The starting design was an 86-residue minibinder whose two helices, joined by a loop, lay along a long helical stretch of a CopG family transcriptional regulator from Alphaproteobacteria.

Target sequence: MKPRHNIYIDADTSAELEVLAARPGTSKSAIISDALRHYLRHRGANALDEAFRIRLDRLSRESALVRRDIDVLTESLAFFVRLYLTFNAHTPVPDKATQAVANERYQKFIEQVGRQIAGGRKSFESDETEAEQ

Starting binder: SKERIEELFEEFQELMAEIAEKQPEDDEGYPKLAAAFAALEADDSEEVQKEIEDLFDEMEEILADLKKLKREARRVLEEIMEELAQ

Computed backbone of the complex, before any changes:
Amino acid sequence: MKPRHNIYIDADTSAELEVLAARPGTSKSAIISDALRHYLRHRGANALDEAFRIRLDRLSRESALVRRDIDVLTESLAFFVRLYLTFNAHTPVPDKATQAVANERYQKFIEQVGRQIAGGRKSFESDETEAEQ
Amino acid sequence: SKERIEELFEEFQELMAEIAEKQPEDDEGYPKLAAAFAALEADDSEEVQKEIEDLFDEMEEILADLKKLKREARRVLEEIMEELAQ
């Protein structure tokens, strides 16, 4: 048993419905029932699609942050390898004063990296540096 | 010592190699999700929904692995810096 519904639809939509319903093997009731069934079936999919889109946006954003952090780690190592090779090429064993200067430069470098993270999204996402933690 | 620093550099290179192997898997996951969203629009069955959930779980696991590798690489870099300061 099919319950009855009374609805108002605009004239242009009503005219198109009349044309479709004039076809053999169709009716207004069948067309409307099929359209509602389609809408009701996909109503949950729209909400689910939005939930998945939010999850995808979060995942994509977090992946980009991790990638940037990896790039900064690579740049940091390349800088220290170059510095280390430079010292070994000119001075086989650095004295205490040279070691103190190297440590000071390291601390200033770490501070500069920390400022870049705080100033934007260019550098890696650091949990903490030795100097900041 | 010089020998300890060289060991740490080798460890860092291995970690970066693992990261480089994982990053393409993360990149390839987004087209798969896009295709799964298109499939969901055509068929919202429990099977399609489960496939999407499985893809998200896989990508979230890859990201967790990348985060872990990043933390280990950072730790190794900090040890290198500490050894150079001695």
């Amino acid at each position: 048993m099919k319950p009855r519904h009374n609805i108002y639809i605009d004239a242009d939509t009503s005219a198109e419905l009349e044309v479709l319903a004039a076809r053999p093997g169709t009716s207004k009731s069948a067309i409307i029932s099929d359209a509602l069934r389609h809408y009701l079936r996909h109503r949950g999919a729209n909400a689910l699609d939005e939930a998945f889109r939010i999850r995808l946006d979060r995942l994509s954003r977090e992946s980009a942050l991790v990638r940037r952090d990896i790039d900064v780690l690579t740049e940091s190592l390349a800088f220290f390898v170059r510095l280390y090779l430079t010292f070994n090429a000119h001075t086989p064993v650095p004295d205490k004063a040279t070691q103190a200067v190297a440590n000071e430069r390291y601390q200033k470098f770490i501070e500069q990296v920390g400022r870049q993270i705080a100033g934007g999204r260019k550098s890696f996402e650091s949990d903490e540096t030795e100097a900041e933690q | 010592s010089k020998e300890r620093i060289e060991e740490l550099f080798e460890e860092f290179q291995e970690l970066m190699a693992e990261i480089a192997e994982k990053q393409p898997e993360d990149d390839e996951g987004y087209p798969k999700l896009a295709a799964a969203f298109a499939a969901l629009e055509a068929d919202d069955s429990e099977e399609v929904q489960k496939e999407i959930e499985d893809l998200f779980d896989e990508m979230e696991e890859i990201l967790a692995d990348l985060k872990k590798l990043k933390r280990e690489a950072r730790r190794v870099l900090e040890e290198i810096m500490e050894e150079l300061a001695q």

At one end, binder F37, L40, I52 and F56 gathered around target F52. In the middle, binder L63 rested near target L59 and V66, amid salt bridges to target R55, E62, R67 and D69. At the far end, binder F9, F12, M81 and L84 covered the target's hydrophobic run from L73 to Y84.

All structures and binding effects here were computed, and none has been tested experimentally. Each variant mutated the best binder so far, called the parent sequence.

## Variant 1: L63Q

Binder L63 lay against target L59, E62, S63 and V66. Versus the parent sequence, L63Q was predicted to bind worse. No reliable pose emerged, probably because a polar amide was a poor substitute for leucine between the target's aliphatic side chains.

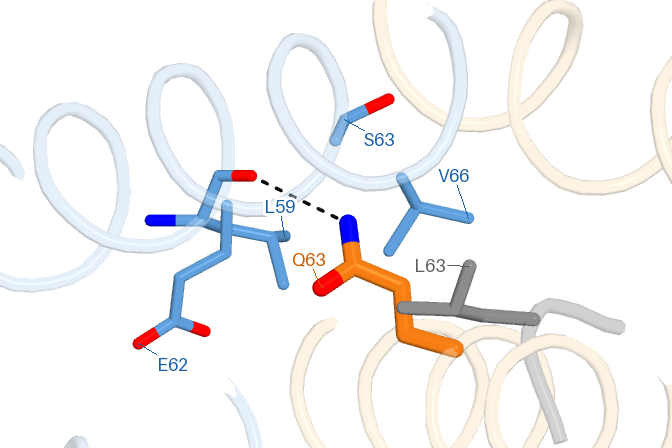
L63Q beside target L59, E62, S63 and V66, with the old side chain gray, the new one orange and target residues blue. Dashes in these pictures mark polar contacts in a single prediction; some don't hold up in repeat predictions, and the text doesn't count them.

## Variant 2: L40N+F56W+M59I

Binder L40 touched target L48 and F52, binder F56 covered target F52, R55 and L56, and binder M59 met target L59. The predicted effect on binding was strongly unfavorable. The complex could not be modeled with confidence. Neighboring hydrophobic contacts had been altered together, so no single mutation could be blamed.

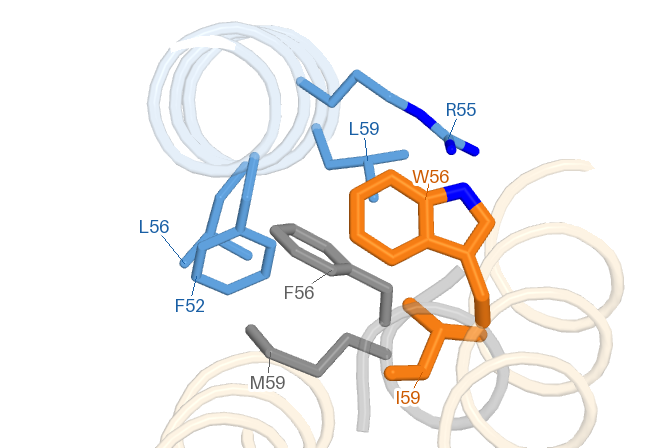
F56W and M59I with target F52, R55, L56 and L59.

## Variant 3: K2Q+I19N+E78A

Binder K2 grazed target Y84 and N88, binder I19 sat on target I70, and binder E78 had no stable partner. With these mutations, binding was expected to be much poorer. There was no dependable pose. Losing the isoleucine pairing was a plausible cause, though I19N was not tested alone.

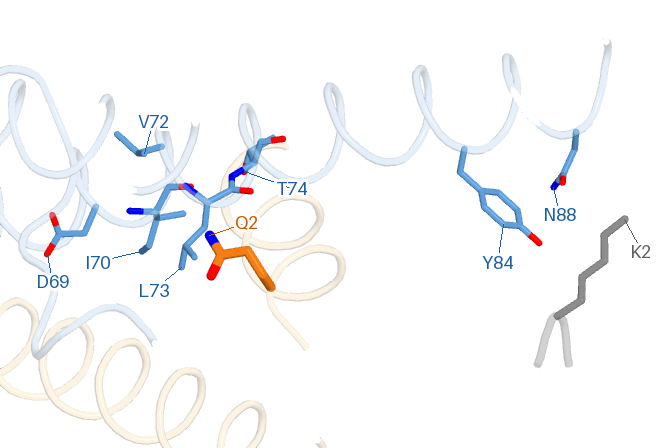
K2Q, overlaid on the earlier design's pose, with target residues including Y84 and N88.

## Variant 4: D44S

D44, in the binder's loop, leaned on target R41 and formed a salt bridge with it. Compared with the parent sequence, D44S was predicted to bind better, and it was carried forward.

The serine gave up that bridge and only brushed target A45. Farther away, binder F9 gained target F80 and binder M16 gained target L73 and T74, while some other contacts lapsed. The loop may have let the helices settle differently, but the local contacts did not explain the gain.

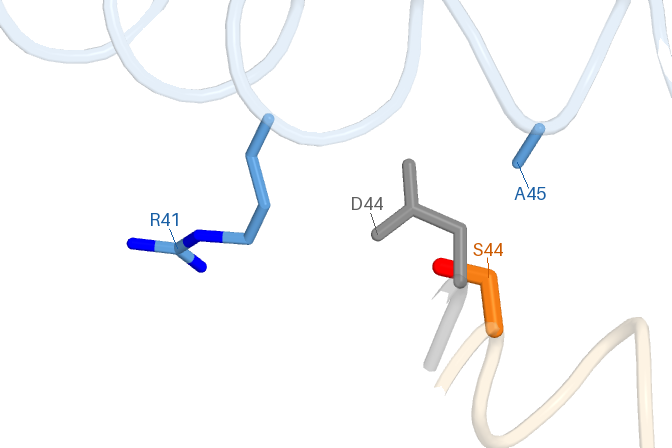
D44S with target R41 and A45.

## Variant 5: Q23Y

Binder Q23 rested against target R67. The computed effect of Q23Y on binding was unfavorable. The tyrosine kept that contact and added a backbone hydrogen bond with R67, while binder M16 left target L73, T74 and L77. The extra bond was apparently not enough, and the cause of the decline was unclear.

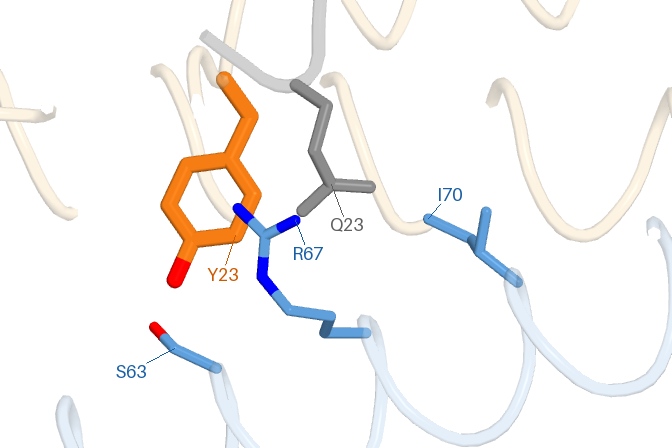
Q23Y with target S63, R67 and I70.

## Variant 6: K2N

Binder K2 had no persistent target contact in this parent. With K2N, predicted binding was comparable, and the parent was retained. The asparagine found no partner either, as might be expected at the fringe of the interface.

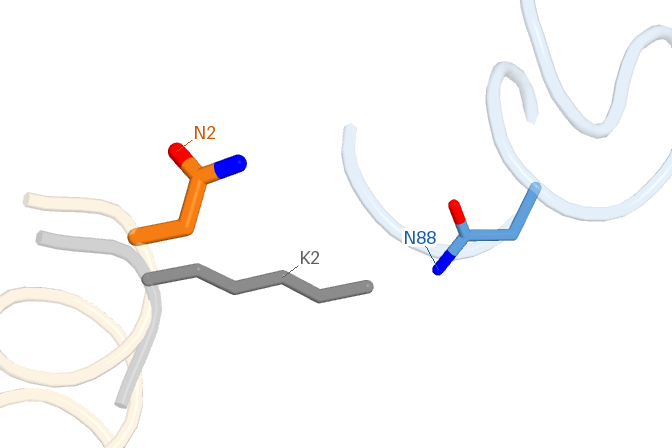
K2N with target N88.

## Variant 7: R74E+I80V+M81Q

Binder R74 touched target F124 and sat near the like charge of target R121. Binder I80 contacted target F80, and binder M81 reached target I110. Against the parent sequence, this variant was predicted to bind worse.

The new glutamate lay on target L73, and both the valine and the glutamine on target F80. Polar groups on this greasy surface may have cost more than relieving the repulsion gained.

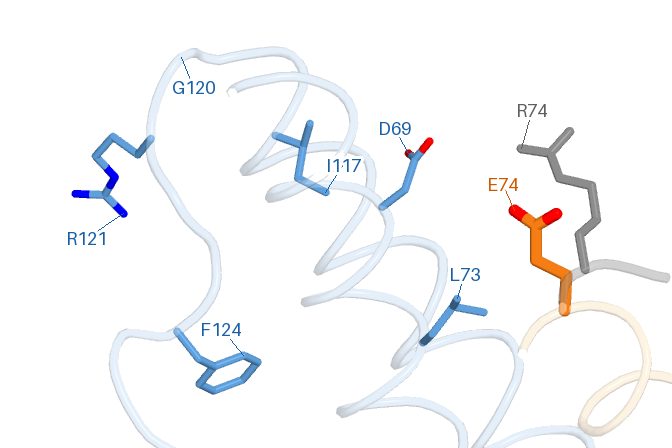
R74E with target residues including L73, R121 and F124.

## Variant 8: L84F

Binder L84 nestled against target F80 and Y106. The predicted effect of L84F on binding was favorable, and it joined D44S in the parent sequence.

The phenylalanine kept both partners and added target L83 and Y84. Binder K2, E6 and F9 also closed on target Y84, although binder M16 lost contacts. The larger ring probably filled this aromatic corner more completely than leucine had.

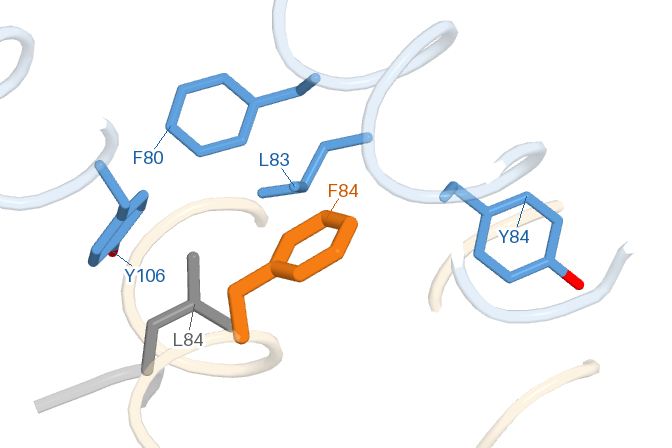
L84F with target F80, L83, Y84 and Y106.

## Variant 9: E6K+F56N+L66E

Binder E6 hydrogen-bonded to target Y84, binder F56 spanned target F52, R55, L56 and L59, and binder L66 skimmed target V66. With all three mutated, binding was expected to be far poorer. No convincing pose remained. Replacing the broadly packed phenylalanine with a small polar residue was the likeliest culprit, though the other mutations could have contributed.

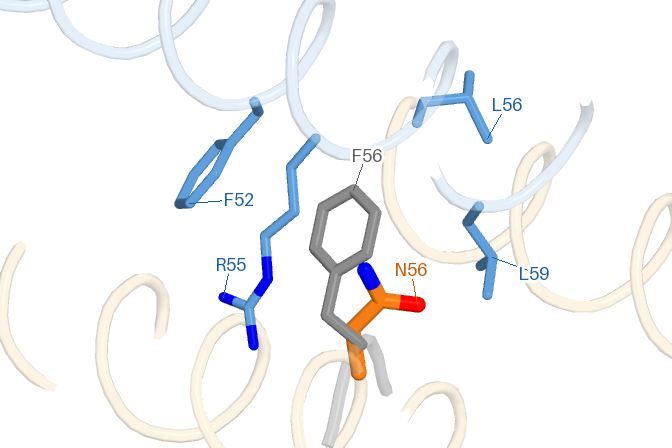
F56N, overlaid on the earlier design's pose, with target F52, R55, L56 and L59.

## Variant 10: Q23Y

In the parent now carrying L84F, binder Q23 made only glancing contact with target R67 and I70. Versus that parent, Q23Y was predicted to bind much worse.

The backbone hydrogen bond with target R67 returned, but binder D26 and D27 lost their salt bridges to that arginine, and D26 lost its hydrogen bond to target S63. With these neighbors, the bulky ring seemed to disturb the polar network.

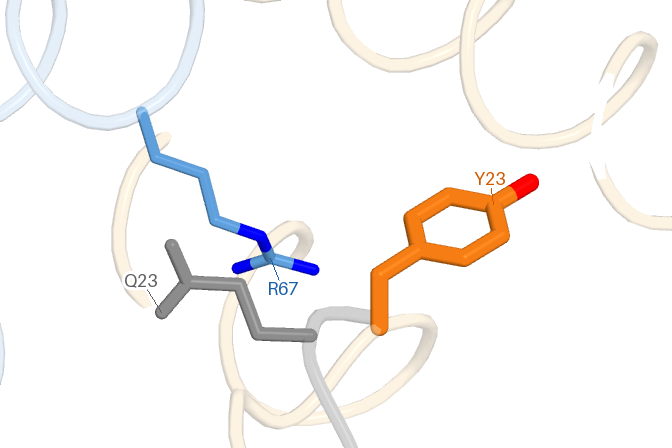
Q23Y with target R67, the old binder overlaid on the new pose.

## Variant 11: E41D

Binder E41 formed a salt bridge with target R53. The computed effect of E41D on binding was essentially null, so it was not kept. The shorter acid preserved the bridge but lay near the like charge of target D49, apparently offering no net advantage.

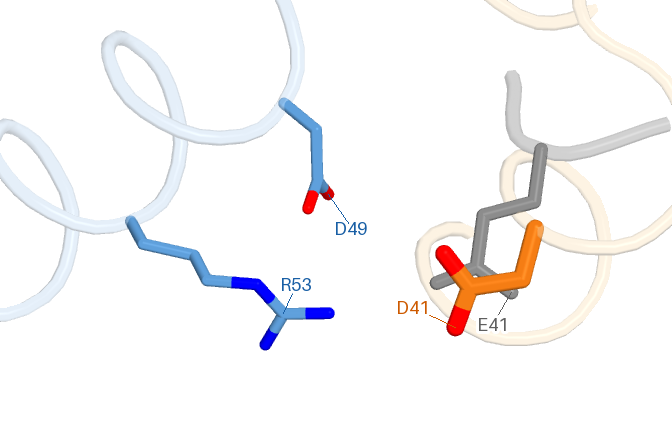
E41D with target D49 and R53.

## Variant 12: K2N+E41D+A73M

Binder K2 touched target Y84, binder E41 paired with target R53, and binder A73 just reached target L73. With these mutations, predicted binding was comparable, and the parent stood.

The asparagine stayed on target Y84 and hydrogen-bonded to target N88, and the methionine packed against target I70 and L73. The aspartate lost the bridge and sat near target D49. Small gains and losses may have cancelled.

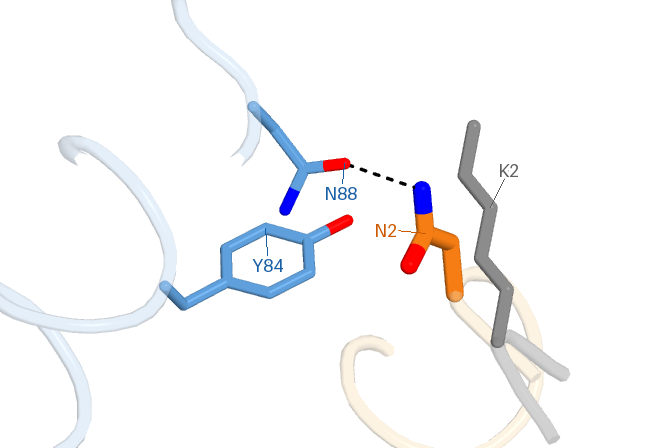
K2N with target Y84 and N88.

## Variant 13: K2S

Binder K2 lay against target Y84. Relative to the parent sequence, K2S was predicted to bind about equally well and was not adopted. Serine made the same contact, suggesting that neither lysine's length nor its charge mattered much.

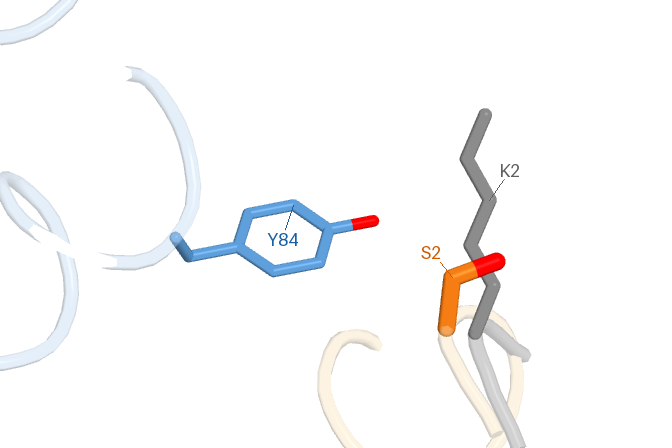
K2S with target Y84, the old binder overlaid on the new pose.

## Variant 14: F56L+E60K+L63W

Binder F56 covered the target patch from F52 to L59, binder E60 bridged to target R55, and binder L63 sat between target L59 and V66. The predicted effect on binding was severely unfavorable. No trustworthy pose was found. A shrunken anchor, a positive charge facing arginine and an oversized indole were all possible causes.

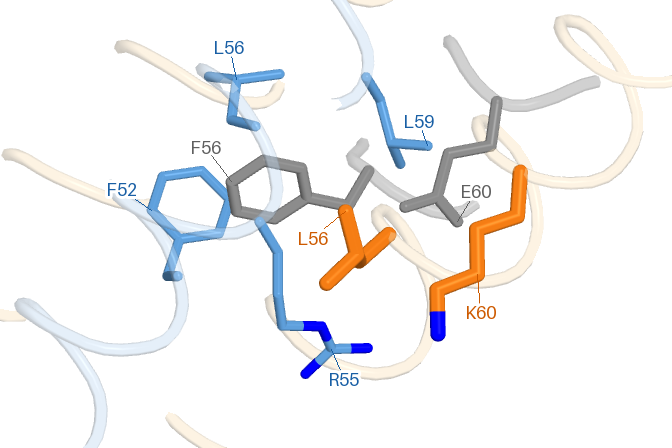
F56L and E60K with target F52, R55, L56 and L59.

## Variant 15: K2Q

Binder K2 again started out against target Y84. With K2Q, binding was expected to be comparable, leaving the parent unchanged. Glutamine hydrogen-bonded to target Y84 and N88, but such exposed bonds probably gained little over bonds to water. This also pointed away from K2Q as the cause of variant 3's decline.

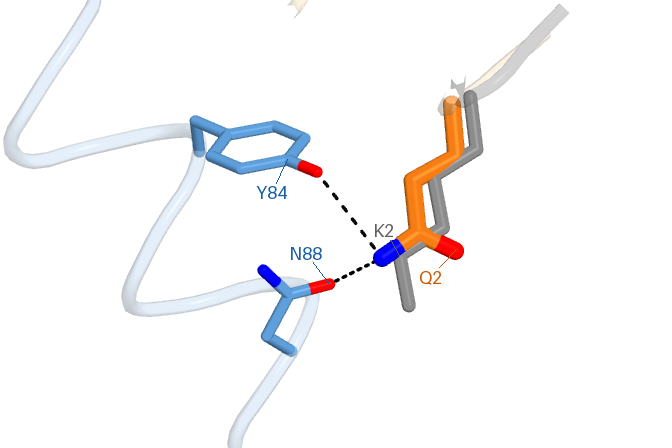
K2Q with target Y84 and N88, the old binder overlaid on the new pose.

## Variant 16: Q23Y+D26E+L40W

Binder Q23 brushed target R67 and I70, binder D26 bonded to target S63 and R67, and binder L40 touched target F52. Versus the parent sequence, this variant was predicted to bind better, and all three mutations were carried forward.

The tryptophan spread over target A45, L48 and F52 and hydrogen-bonded to target D49. The tyrosine packed against target R67 and made its backbone hydrogen bond, while the glutamate held both target S63 and R67. The longer acid may have accommodated a ring that had been unfavorable alone, or the tryptophan may have outweighed its cost. No variant separated these possibilities.

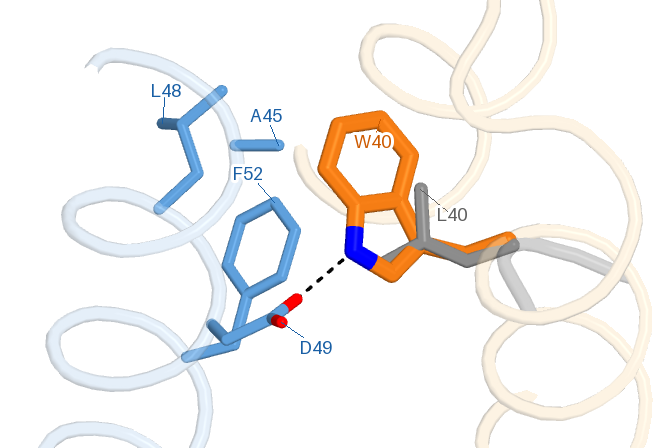
L40W with target A45, L48, D49 and F52, the old binder overlaid on the new pose.

## Variant 17: Y23Q+L63D+L66V

Binder Y23 engaged target R67, binder L63 contacted target L59, E62, S63 and V66, and binder L66 grazed target V66. The computed effect on binding was unfavorable.

The glutamine lost the backbone hydrogen bond, and the valine stayed marginal. The aspartate packed only on target L59 and approached the negative charge of target E62. Taken with L63Q, this suggested that the site disfavored polar side chains, although L63D was not isolated.

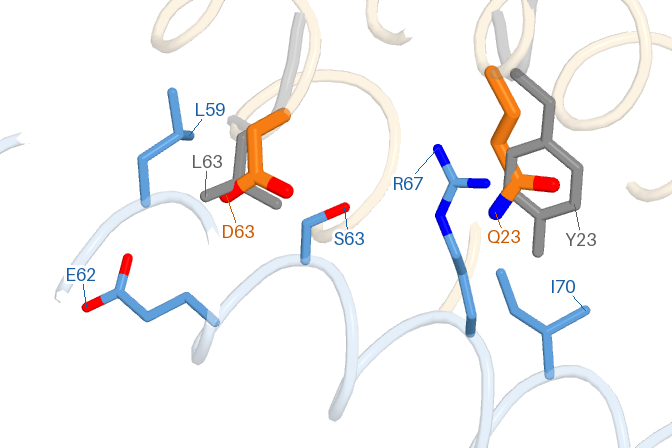
L63D and Y23Q with target L59, E62, S63, R67 and I70, the old binder overlaid on the new pose.

## Variant 18: A73W

Binder A73 made only slight contact with target L73. With A73W, predicted binding was poorer. The indole reached target I70, L73 and T74, but binder F12 and M16 lost contacts with those same residues. A flexible methionine had been tolerated here in variant 12, whereas the rigid ring probably displaced existing packing.

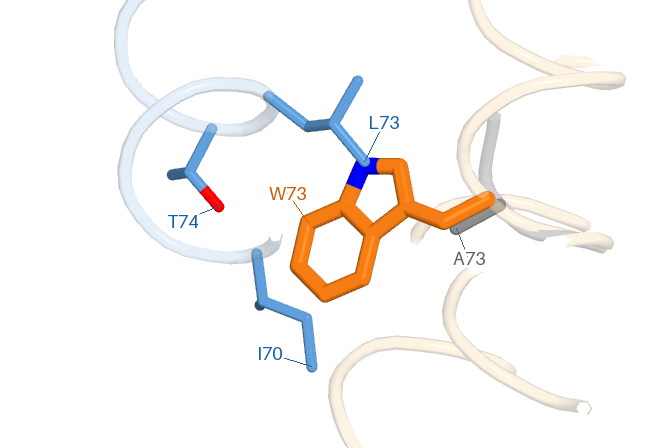
A73W with target I70, L73 and T74, the old binder overlaid on the new pose.

## What this target wanted

The best design was variant 16, carrying Q23Y+D26E+L40W+D44S+L84F. It had a confidently modeled interface and was predicted to bind far better than the start.

Final binder: SKERIEELFEEFQELMAEIAEKYPEEDEGYPKLAAAFAAWEADSSEEVQKEIEDLFDEMEEILADLKKLKREARRVLEEIMEEFAQ

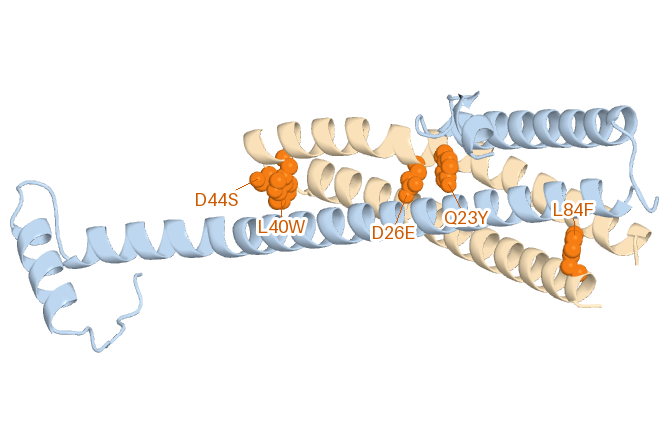
The final complex, with the target pale blue, the binder pale orange and side chains that differ from the start as orange spheres.

The predictions favored hydrophobic coverage along the target helix, with aromatic residues at both ends. Binder F37, W40 and F56 surrounded target F52, while binder F9 and F84 covered target F80 and Y84, with F84 the clearest isolated packing gain. Between them, the models favored leucine at binder position 63 and retained binder I19 on target I70 and binder F12 on target L73 and L77.

Complementary charges lined this core: binder E26 and D27 faced target R67, binder D57 and E60 faced target R55, and binder K67 and K70 faced target E62 and D69. Serine was preferred to aspartate at binder position 44, while position 2 accepted various polar residues.

The predictions argued against polar residues at binder position 63, tryptophan at 73, and tyrosine at 23 without its accompanying mutations. Every variant that replaced binder F56 also fared much worse, though always alongside other changes. Added contacts were no guarantee of better predicted binding, especially when they displaced existing ones.